# Mutating a nanobody against a bacterial FCP1 homology domain-containing protein

Target, a bacterial FCP1 homology domain-containing protein: MNIFFDVDQTLLHSEATEWHLRPGVREVFECLKSMGHTLYIWTASGEMHARRLVDRYDLHDLVSGCFDKDPVTAPLLPDIVVDDDEFLVEKYTGFLVEQYRVPNPSDRELYRALDYIKSGAIQNF

Starting nanobody, numbered sequentially along the chain: QLQLVESGGGLVQAGGSMRLSCAASRNISGYLMGWHRQAPGKQRELVAKISLVAANYADSVKGRFTISRDNTKNTVYLQMNSLKVEDTAVYYCAAKRPNSPTIYWGQGTQVTVSS

This is the structural model for those sequences.
């Protein structure tokens, strides 16, 4: 399955000079990849913003591509989206995460997305 | 609670066509919608499913069946063409929301394909 993750408020909280990665990004990506899924990152902030995230947090071994959220330029459609935008989750199918508005070491939303995908609820529907 | 009511089933000869409808009791724009079927003595299987942007089909029905949705009428359709005897089953409409394991099922409609 091709799984697309949003950046801002999904994987990342940004303040003026600081980036705060959401808890569990690497662990969740490793688990999904080990299950045979292919992972992508996309954002309305542009492909470069997604690439900077991958570079900053050393995720290139887990992420197969970075895209702008522009369906005209995207080379493939998502099978699953993980996003804080309810409209996109409804449009493409996936898991709606709470917005990551402040650093929170106890945040478990990515692990809940992982558990939902592992359950087969999307794949087997 | 979402309620789903199927209609349009019946008896049809092999090679024929049939259209199933599924009426929902509320707005379905936020739901993944689908058709499943269960033949006697077999497990329920996916036939087709549709999000807002994409449809997926079981290999056994690709090119013969088309799923569609009309969110303004809260209705999902299954157009079945080139029907085969092995398509004989009870067809169930299904719906689910994101983040929920709950699947809403209709009561089913019988489709019988005679040779």
């Amino acid at each position: 399955m091709n799984i697309f993750f949003d950046v801002d408020q999904t994987l990342l909280h940004s303040e003026a000079t600081e980036w705060h990665l959401r808890p569990g990004v690497r662990e969740v990506f490793e688990c999904l990849k080990s299950m045979g899924h292919t992972l992508y990152i996309w954002t309305a902030s542009g492909e470069m913003h997604a690439r900077r995230l991958v570079d900053r947090y050393d995720l290139h071994d887990l992420v197969s591509g970075c895209f702008d959220k522009d369906p005209v330029t995207a080379p493939l459609l998502p099978d699953i989206v993980v996003d804080d935008d309810e409209f996109l989750v409804e449009k493409y199918t996936g898991f709606l995460v709470e917005q990551y508005r402040v650093p929170n070491p106890s945040d478990r939303e990515l692990y809940r997305a992982l558990d939902y995908i592992k359950s087969g609820a999307i794949q087997n529907f | 609670q979402l309620q789903l009511v199927e209609s349009g089933g019946g008896l049809v000869q092999a090679g024929g066509s049939m259209r199933l409808s599924c009426a929902a009791s509320r707005n379905i724009s936020g739901y993944l919608m689908g058709w499943h079927r269960q033949a006697p003595g077999k497990q329920r299987e996916l036939v087709a499913k549709i999000s807002l942007v994409a449809a997926n089909y079981a290999d056994s029905v690709k090119g013969r069946f088309t799923i569609s949705r009309d969110n303004t009428k809260n209705t999902v359709y299954l157009q079945m063409n080139s029907l085969k005897v092995e398509d004989t089953a009870v067809y169930y409409c299904a719906a689910k929301r994101p983040n929920s394991p709950t699947i809403y099922w209709g009561q089913g409609t019988q489709v019988t394909v005679s040779s």

All structures and binding changes here are a model's predictions for each variant, not measurements.

## Trial 1: S51G+N99I

The starting nanobody serves as the reference, the best design so far. Its S51, in CDR2, grazes target K91 and T93. Its N99, in CDR3, rests against target F95 and L96 and hydrogen-bonds to the latter's backbone.

S51G+N99I is predicted to bind more loosely than the reference and is dropped. The model cannot place the variant reliably, so no contacts reveal which mutation is responsible.

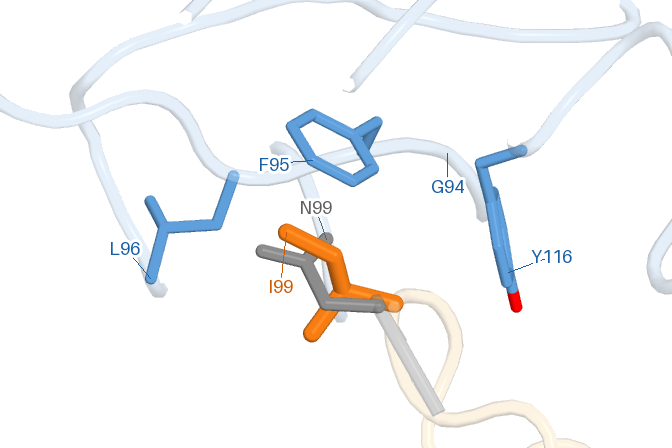
N99I overlaid on the reference pose near target G94, F95, L96 and Y116, with the old side chain gray, the new one orange and target residues blue. Dashes in these pictures mark polar contacts in a single prediction; the text follows the consensus of the predictions, so the two can differ.

## Trial 2: A94Y+N99V

Binder A94, at the base of CDR3, touches target F125, while binder N99 lies along the target strand carrying F95 and L96.

Relative to the reference, A94Y+N99V weakens the predicted interaction and is not kept. No dependable pose emerges. Tyrosine may crowd target F125, and valine has no side-chain hydrogen bond to offer, but these effects cannot be separated.

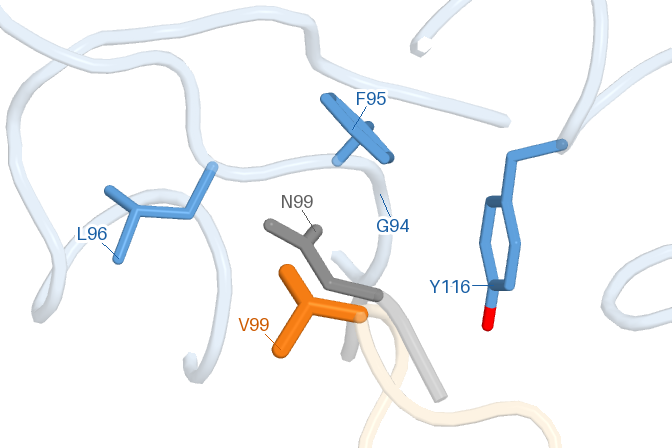
N99V overlaid on the reference pose, with target G94, F95, L96 and Y116.

## Trial 3: V53E

Binder V53, in CDR2, sits against K91 and Y92 on a target helix.

With V53E, the nanobody is expected to bind less readily, so valine stays. Glutamate might seem a natural partner for target K91, but there is no trustworthy structure to show a pairing. Possibly the cost of partly burying a charge outweighs any attraction.

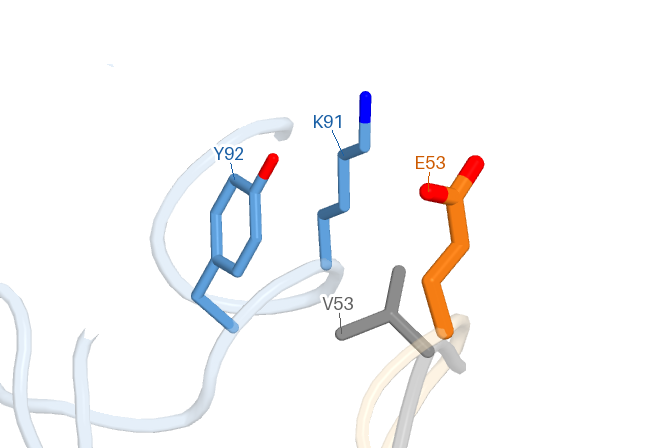
V53E beside target K91 and Y92.

## Trial 4: K96L

Binder K96, in CDR3, hydrogen-bonds to target Y116 and lies against target A121 and F125.

The predicted affinity of K96L comes out far ahead, and this variant becomes the reference. Leucine gives up the hydrogen bond, keeps both packing partners and adds target I122. Elsewhere, binder N99 gains a backbone-to-backbone hydrogen bond with target G94, and binder R97 loses its salt bridge to target E90. The likely lesson is that this nonpolar patch suits a hydrocarbon side chain better than a charged one, even at the price of polar contacts.

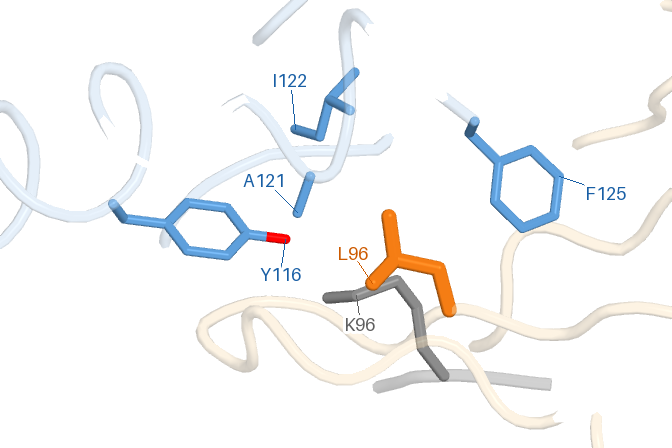
K96L among target Y116, A121, I122 and F125.

## Trial 5: G34L+S100L

Binder G34, in CDR1, only just reaches target F125. The backbone of binder S100, in CDR3, hydrogen-bonds to target Y116.

The computed effect of G34L+S100L on affinity is strongly detrimental, and the reference stands. The binding geometry is uncertain. There may be no room for leucine where glycine sat, though S100L could also be responsible.

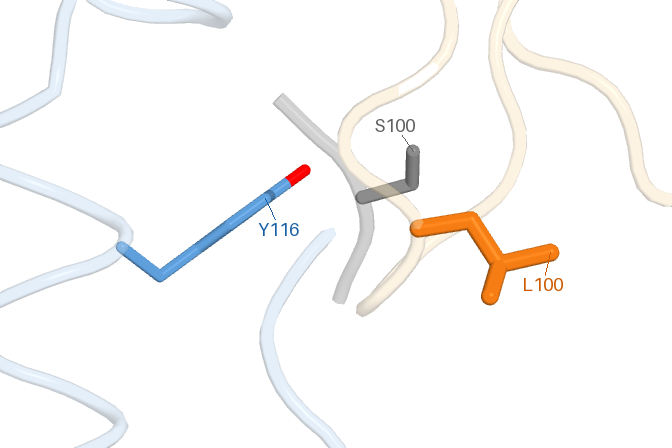
S100L beside target Y116.

## Trial 6: S51Q

Binder S51 makes only glancing contact with target K91 and T93.

S51Q is predicted to bind about as tightly as the reference and is not adopted. Glutamine leans on target Y92 and hydrogen-bonds to its backbone and to target T93, while binder L52 picks up target F87. However, binder V53 leaves target K91 and Y92, and binder P98 leaves target E90. The gains and losses plausibly cancel.

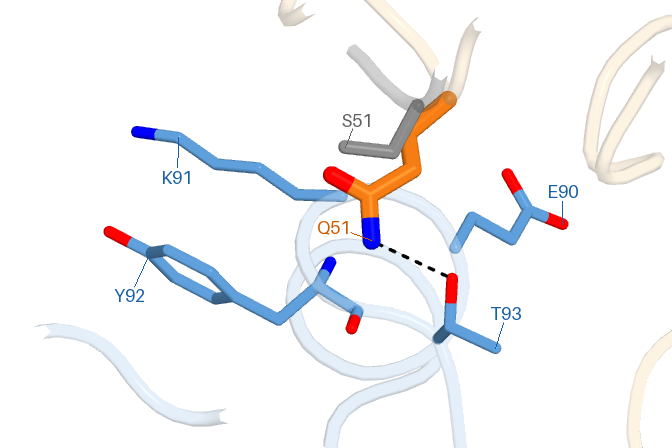
S51Q with target E90, K91, Y92 and T93.

## Trial 7: N99I

Binder N99 now hydrogen-bonds to the backbone of target G94 and L96, besides touching target F95 and L96.

Compared with the reference, N99I makes the modelled interaction much weaker and is rejected. No reliable pose results, but this time the loss belongs to a single mutation. Asparagine's amide probably anchors CDR3 to the target strand, which isoleucine's side chain cannot do.

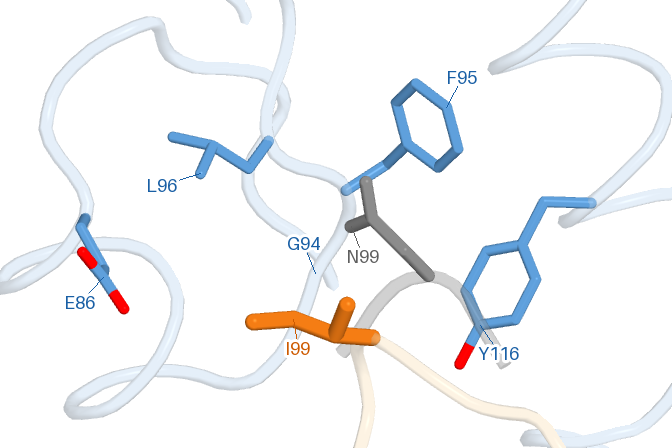
N99I with target E86, G94, F95, L96 and Y116.

## Trial 8: P101N

Binder P101, in CDR3, skims target Y116, S119 and A121.

Carrying P101N, the nanobody is expected to bind much as before, and proline is retained. Asparagine brushes the same three residues just as lightly, suggesting a peripheral position that contributes little.

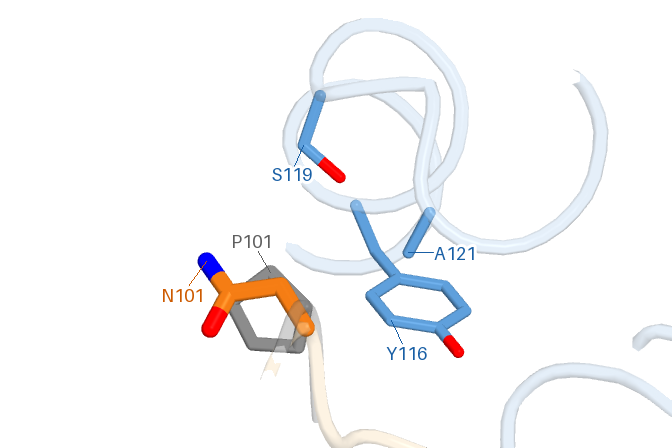
P101N near target Y116, S119 and A121.

## Trial 9: L52E+L96K

Binder L52, in CDR2, contacts target K91, and binder L96 covers target A121, I122 and F125.

Set against the reference, the predicted affinity of L52E+L96K falls far behind, so both leucines stay. The model finds no convincing placement. Undoing K96L probably explains some of the loss, while the share of L52E is unknown.

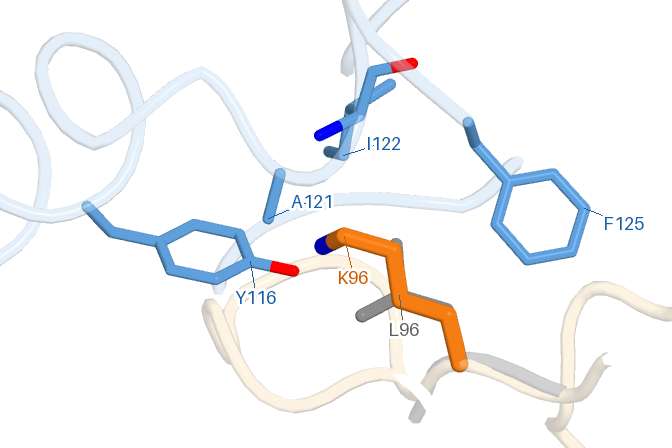
L96K overlaid on the reference pose, with target Y116, A121, I122 and F125.

## Trial 10: N99W

Tryptophan replaces binder N99, which holds the target strand from G94 to L96 through packing and two hydrogen bonds.

The expected effect of N99W on affinity is detrimental, and it is set aside. The large ring spreads over target E86, V89, E90, F95 and L96, but both hydrogen bonds vanish. Binder P98 also loses target V89 and E90, while binder P101 settles against target Y116. Broader packing apparently does not repay the lost bonds.

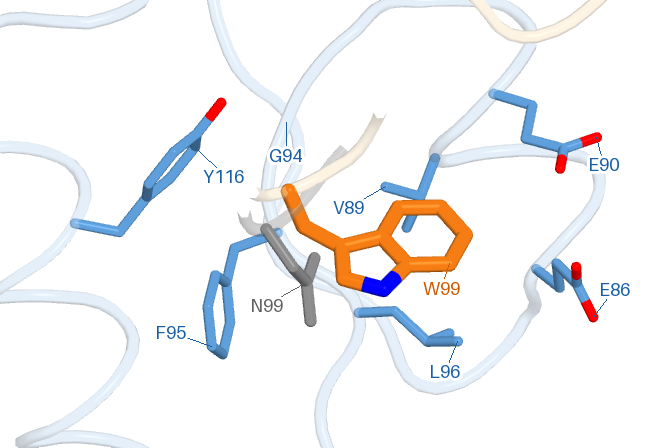
N99W with target E86, V89, E90, G94, F95 and L96.

## Trial 11: L96Y+N99Y

Binder L96 occupies the patch formed by target A121, I122 and F125, and binder N99 bonds to the backbone of target G94 and L96.

L96Y+N99Y is predicted to bind far more loosely than the reference and is discarded. Without a credible pose, the cause is open: tyrosine could overfill the patch, disrupt the strand contacts, or both.

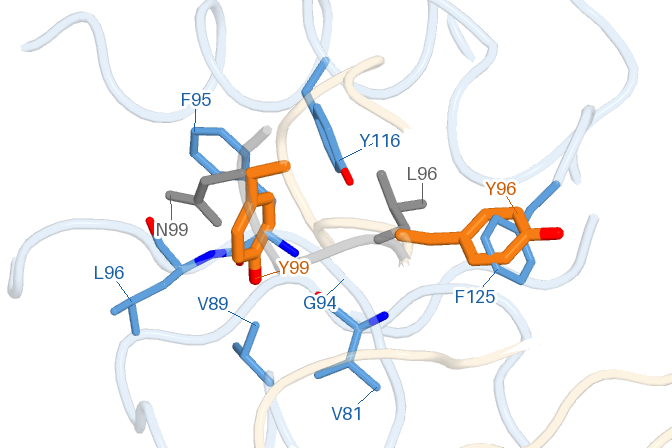
L96Y+N99Y overlaid on the reference pose, with target V81, V89, G94, F95, L96, Y116 and F125.

## Trial 12: L32V+R97S

In the reference, binder L32 of CDR1 touches target T93 and F125, and the backbone of binder R97 in CDR3 hydrogen-bonds to target Y116.

L32V+R97S makes the computed interaction much weaker, leaving the reference unchanged. Both new residues keep those contacts, so local changes do not explain the result. Elsewhere, binder V53 loses target Y92, binder P98 loses target V89 and E90, and binder G30, L52 and R69 engage E90 instead. The nanobody may have shifted into a poorer fit, though neither mutation can be singled out.

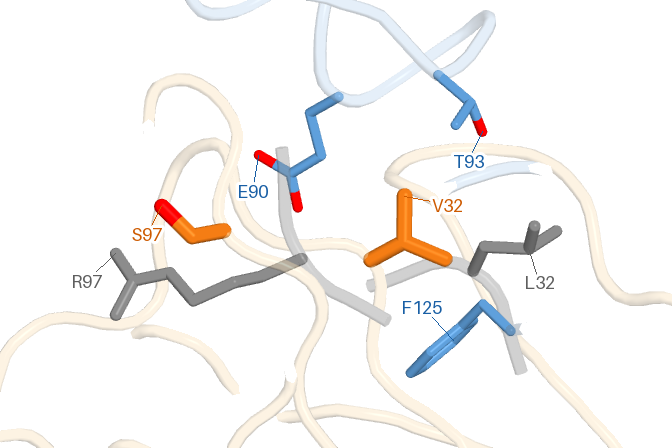
L32V+R97S with target E90, T93 and F125.

## Trial 13: G34W

Binder G34, which has no side chain, lies just within reach of target F125.

With G34W, the nanobody is predicted to bind far less readily, and glycine remains. The complex cannot be modelled with confidence. Bulk here probably takes space that target F125 needs, which would also fit the result for G34L+S100L.

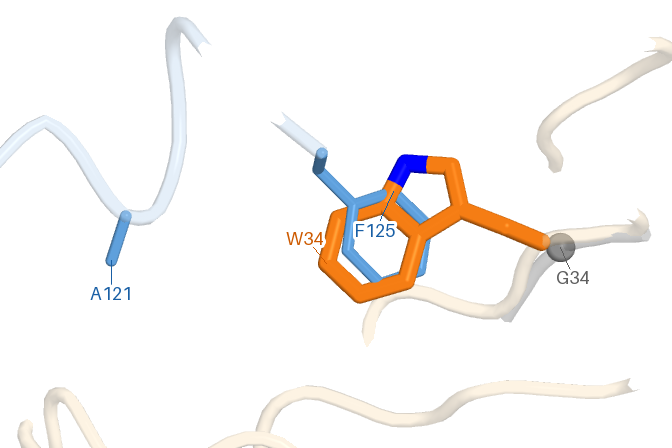
G34W overlaid on the reference pose, with target A121 and F125.

## Trial 14: A54I+P98L

Binder A54, in CDR2, has only marginal contact with target L77. Binder P98, in CDR3, rests on target V89 and E90.

The modelled affinity of A54I+P98L comes out ahead, and both mutations join K96L in the new reference. Binder I54 packs against target K91 and Y92, and binder L98 against target E86, V89 and L96.

Their neighbours adjust. Binder S51 hydrogen-bonds to the backbone of target K91, and binder L52 trades K91 for target F87 and a backbone-to-backbone bond with target E90. Binder V53 loses target Y92, and binder N99 its bond to target G94. The larger aliphatic side chains probably fit the helix more closely, but the credit belongs to the pair.

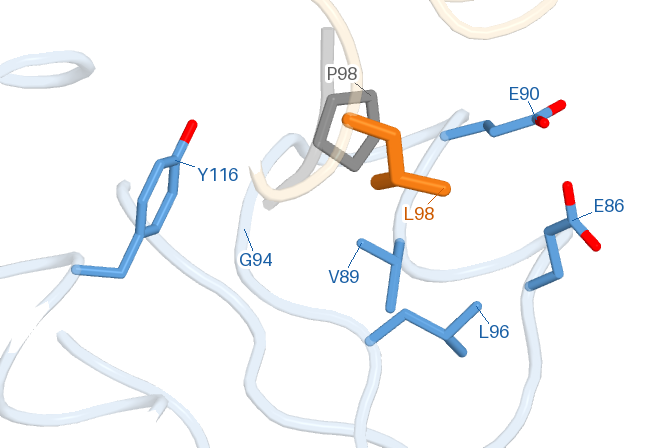
P98L with target E86, V89, E90, G94, L96 and Y116.

## Trial 15: S51H

Binder S51 now forms a hydrogen bond with the backbone of target K91.

The predicted effect of S51H on affinity is unfavourable, so serine is kept. Histidine contacts target E90, K91 and T93, hydrogen-bonding to T93 and the E90 backbone. Meanwhile, binder L52 loses its own backbone bond to target E90, and binder V53 loses target K91. The ring seems to make its contacts at its neighbours' expense.

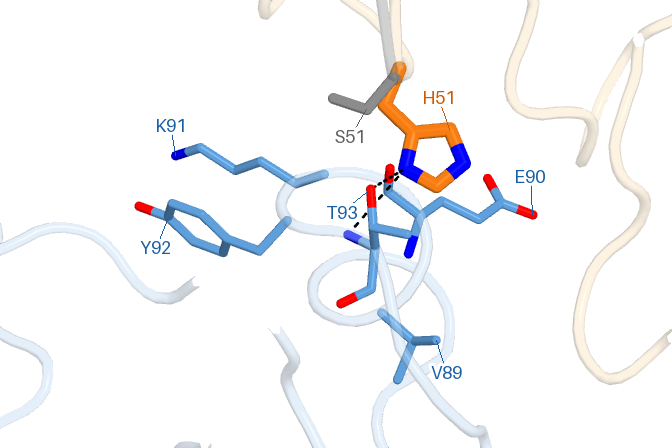
S51H with target V89, E90, K91, Y92 and T93.

## Trial 16: S51M

Methionine replaces binder S51, the small polar partner of the target K91 backbone.

S51M is expected to bind more loosely than the reference and is dropped. Methionine touches target E90 but makes no hydrogen bond, and packing is lost between binder L52 and target E90 and between binder L98 and target E86. As with glutamine and histidine, a longer side chain appears to displace at least as much as it adds.

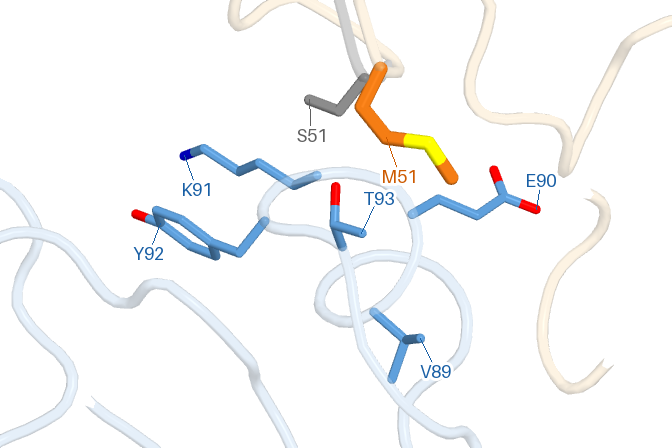
S51M with target V89, E90, K91, Y92 and T93.

## Trial 17: N99Y

Binder N99 still lies against target F95 and L96 and hydrogen-bonds to the latter's backbone.

Relative to the reference, N99Y greatly weakens the predicted interaction and is rejected. Tyrosine preserves the packing but not the bond, and binder L98 slides from target E86 and L96 to target E90 and T93. This supports the inference that asparagine's small amide matters more here than added surface.

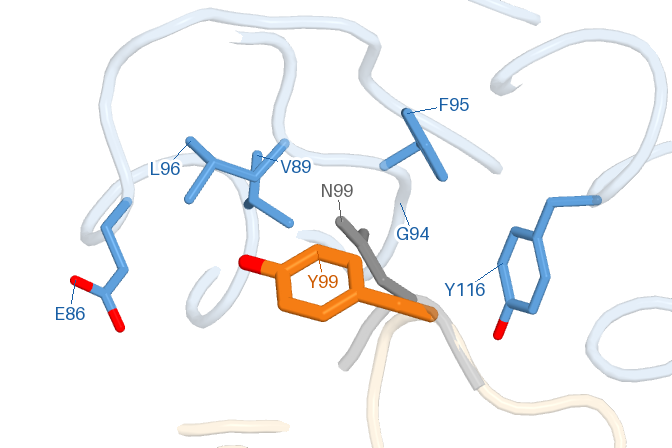
N99Y with target E86, V89, G94, F95, L96 and Y116.

## Trial 18: L52E+L96K

This pair returns on the updated reference. Here binder L52 touches target F87 and E90 and shares a backbone hydrogen bond with E90, while binder L96 contacts target A121, I122 and F125.

With L52E+L96K, the nanobody is expected to bind much less readily, and the reference holds. Binder E52 sits close to the like-charged target E90. Binder K96 regains the bond to target Y116 but loses target I122, and binder L98 exchanges target L96 for E90. Repulsion and poorer nonpolar packing probably both contribute, in unknown proportions.

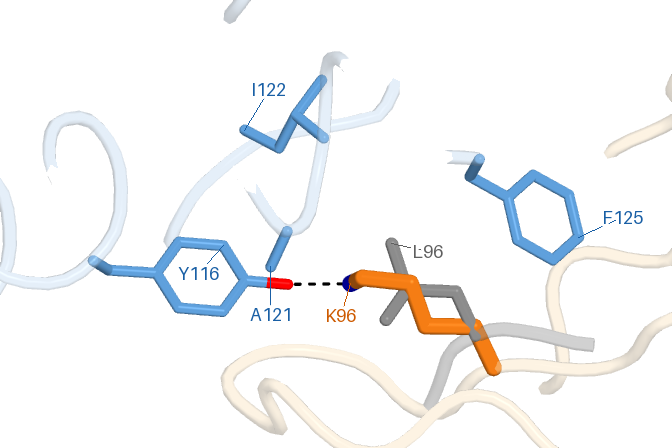
L96K among target Y116, A121, I122 and F125.

## Trial 19: P101V

Binder P101 sits at the fringe of target Y116, S119 and A121.

The computed affinity of P101V comes out about even with the reference, and the mutation is not carried forward. Valine makes firmer contact with target Y116 and A121, while binder L52 loses its packing against target E90. As with P101N, the position seems tolerant but offers little gain.

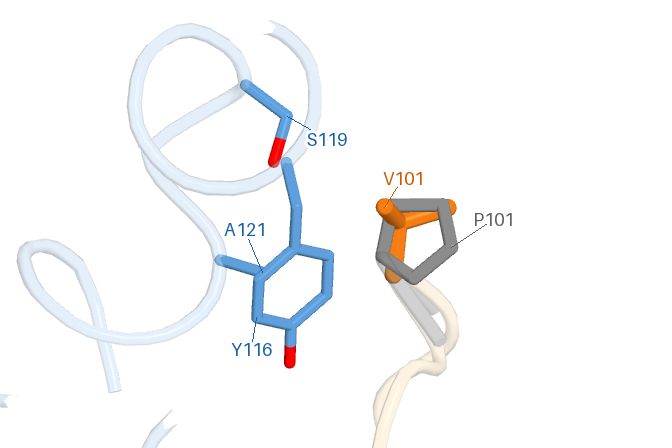
P101V near target Y116, S119 and A121.

## The final design: A54I+K96L+P98L

The best design overall carries A54I+K96L+P98L. It is predicted to bind far better than the starting nanobody, and its interface is modelled with confidence.

Final sequence: QLQLVESGGGLVQAGGSMRLSCAASRNISGYLMGWHRQAPGKQRELVAKISLVIANYADSVKGRFTISRDNTKNTVYLQMNSLKVEDTAVYYCAALRLNSPTIYWGQGTQVTVSS

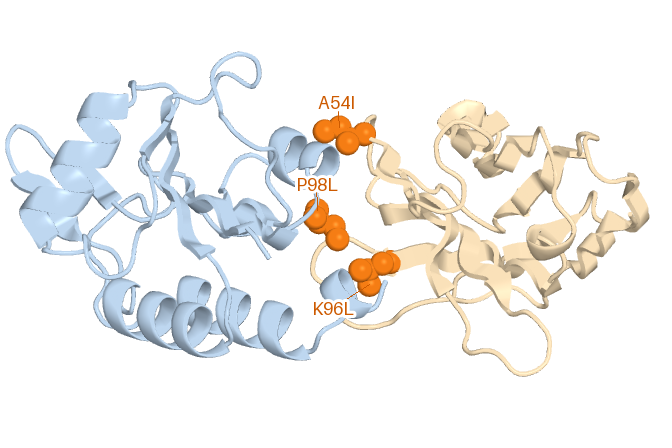
The whole final complex, with the target pale blue, the binder pale orange and the side chains changed by A54I+K96L+P98L as orange spheres.

## What this target wants from a binder

The predictions favor a largely nonpolar cradle for target F125, formed by binder L32, H36, K49, A94, L96 and I103. The clearest single gain comes from leucine replacing lysine at binder position 96, where it also covers target A121 and I122. Nearby, binder position 34 does best as glycine.

Along the target helix from E86 to Y92, they favor aliphatic side chains: binder L52, V53, I54 and L98, with the last two supported only as a pair. A small serine at binder position 51 reaches the helix backbone without displacing its neighbours. At the target strand, they favor asparagine at binder position 99, hydrogen-bonded to the backbone of target L96. Binder position 101 tolerates both substitutions tried.

The predictions argue against aliphatic or aromatic replacements for binder N99, bulk at binder positions 34 and 51, glutamate at 53 and lysine at 96. L52E and L32V+R97S also look unpromising, although that evidence comes only from paired mutations. Extra contacts alone are a poor guide, since a larger side chain can cost the hydrogen bonds and packing already in place.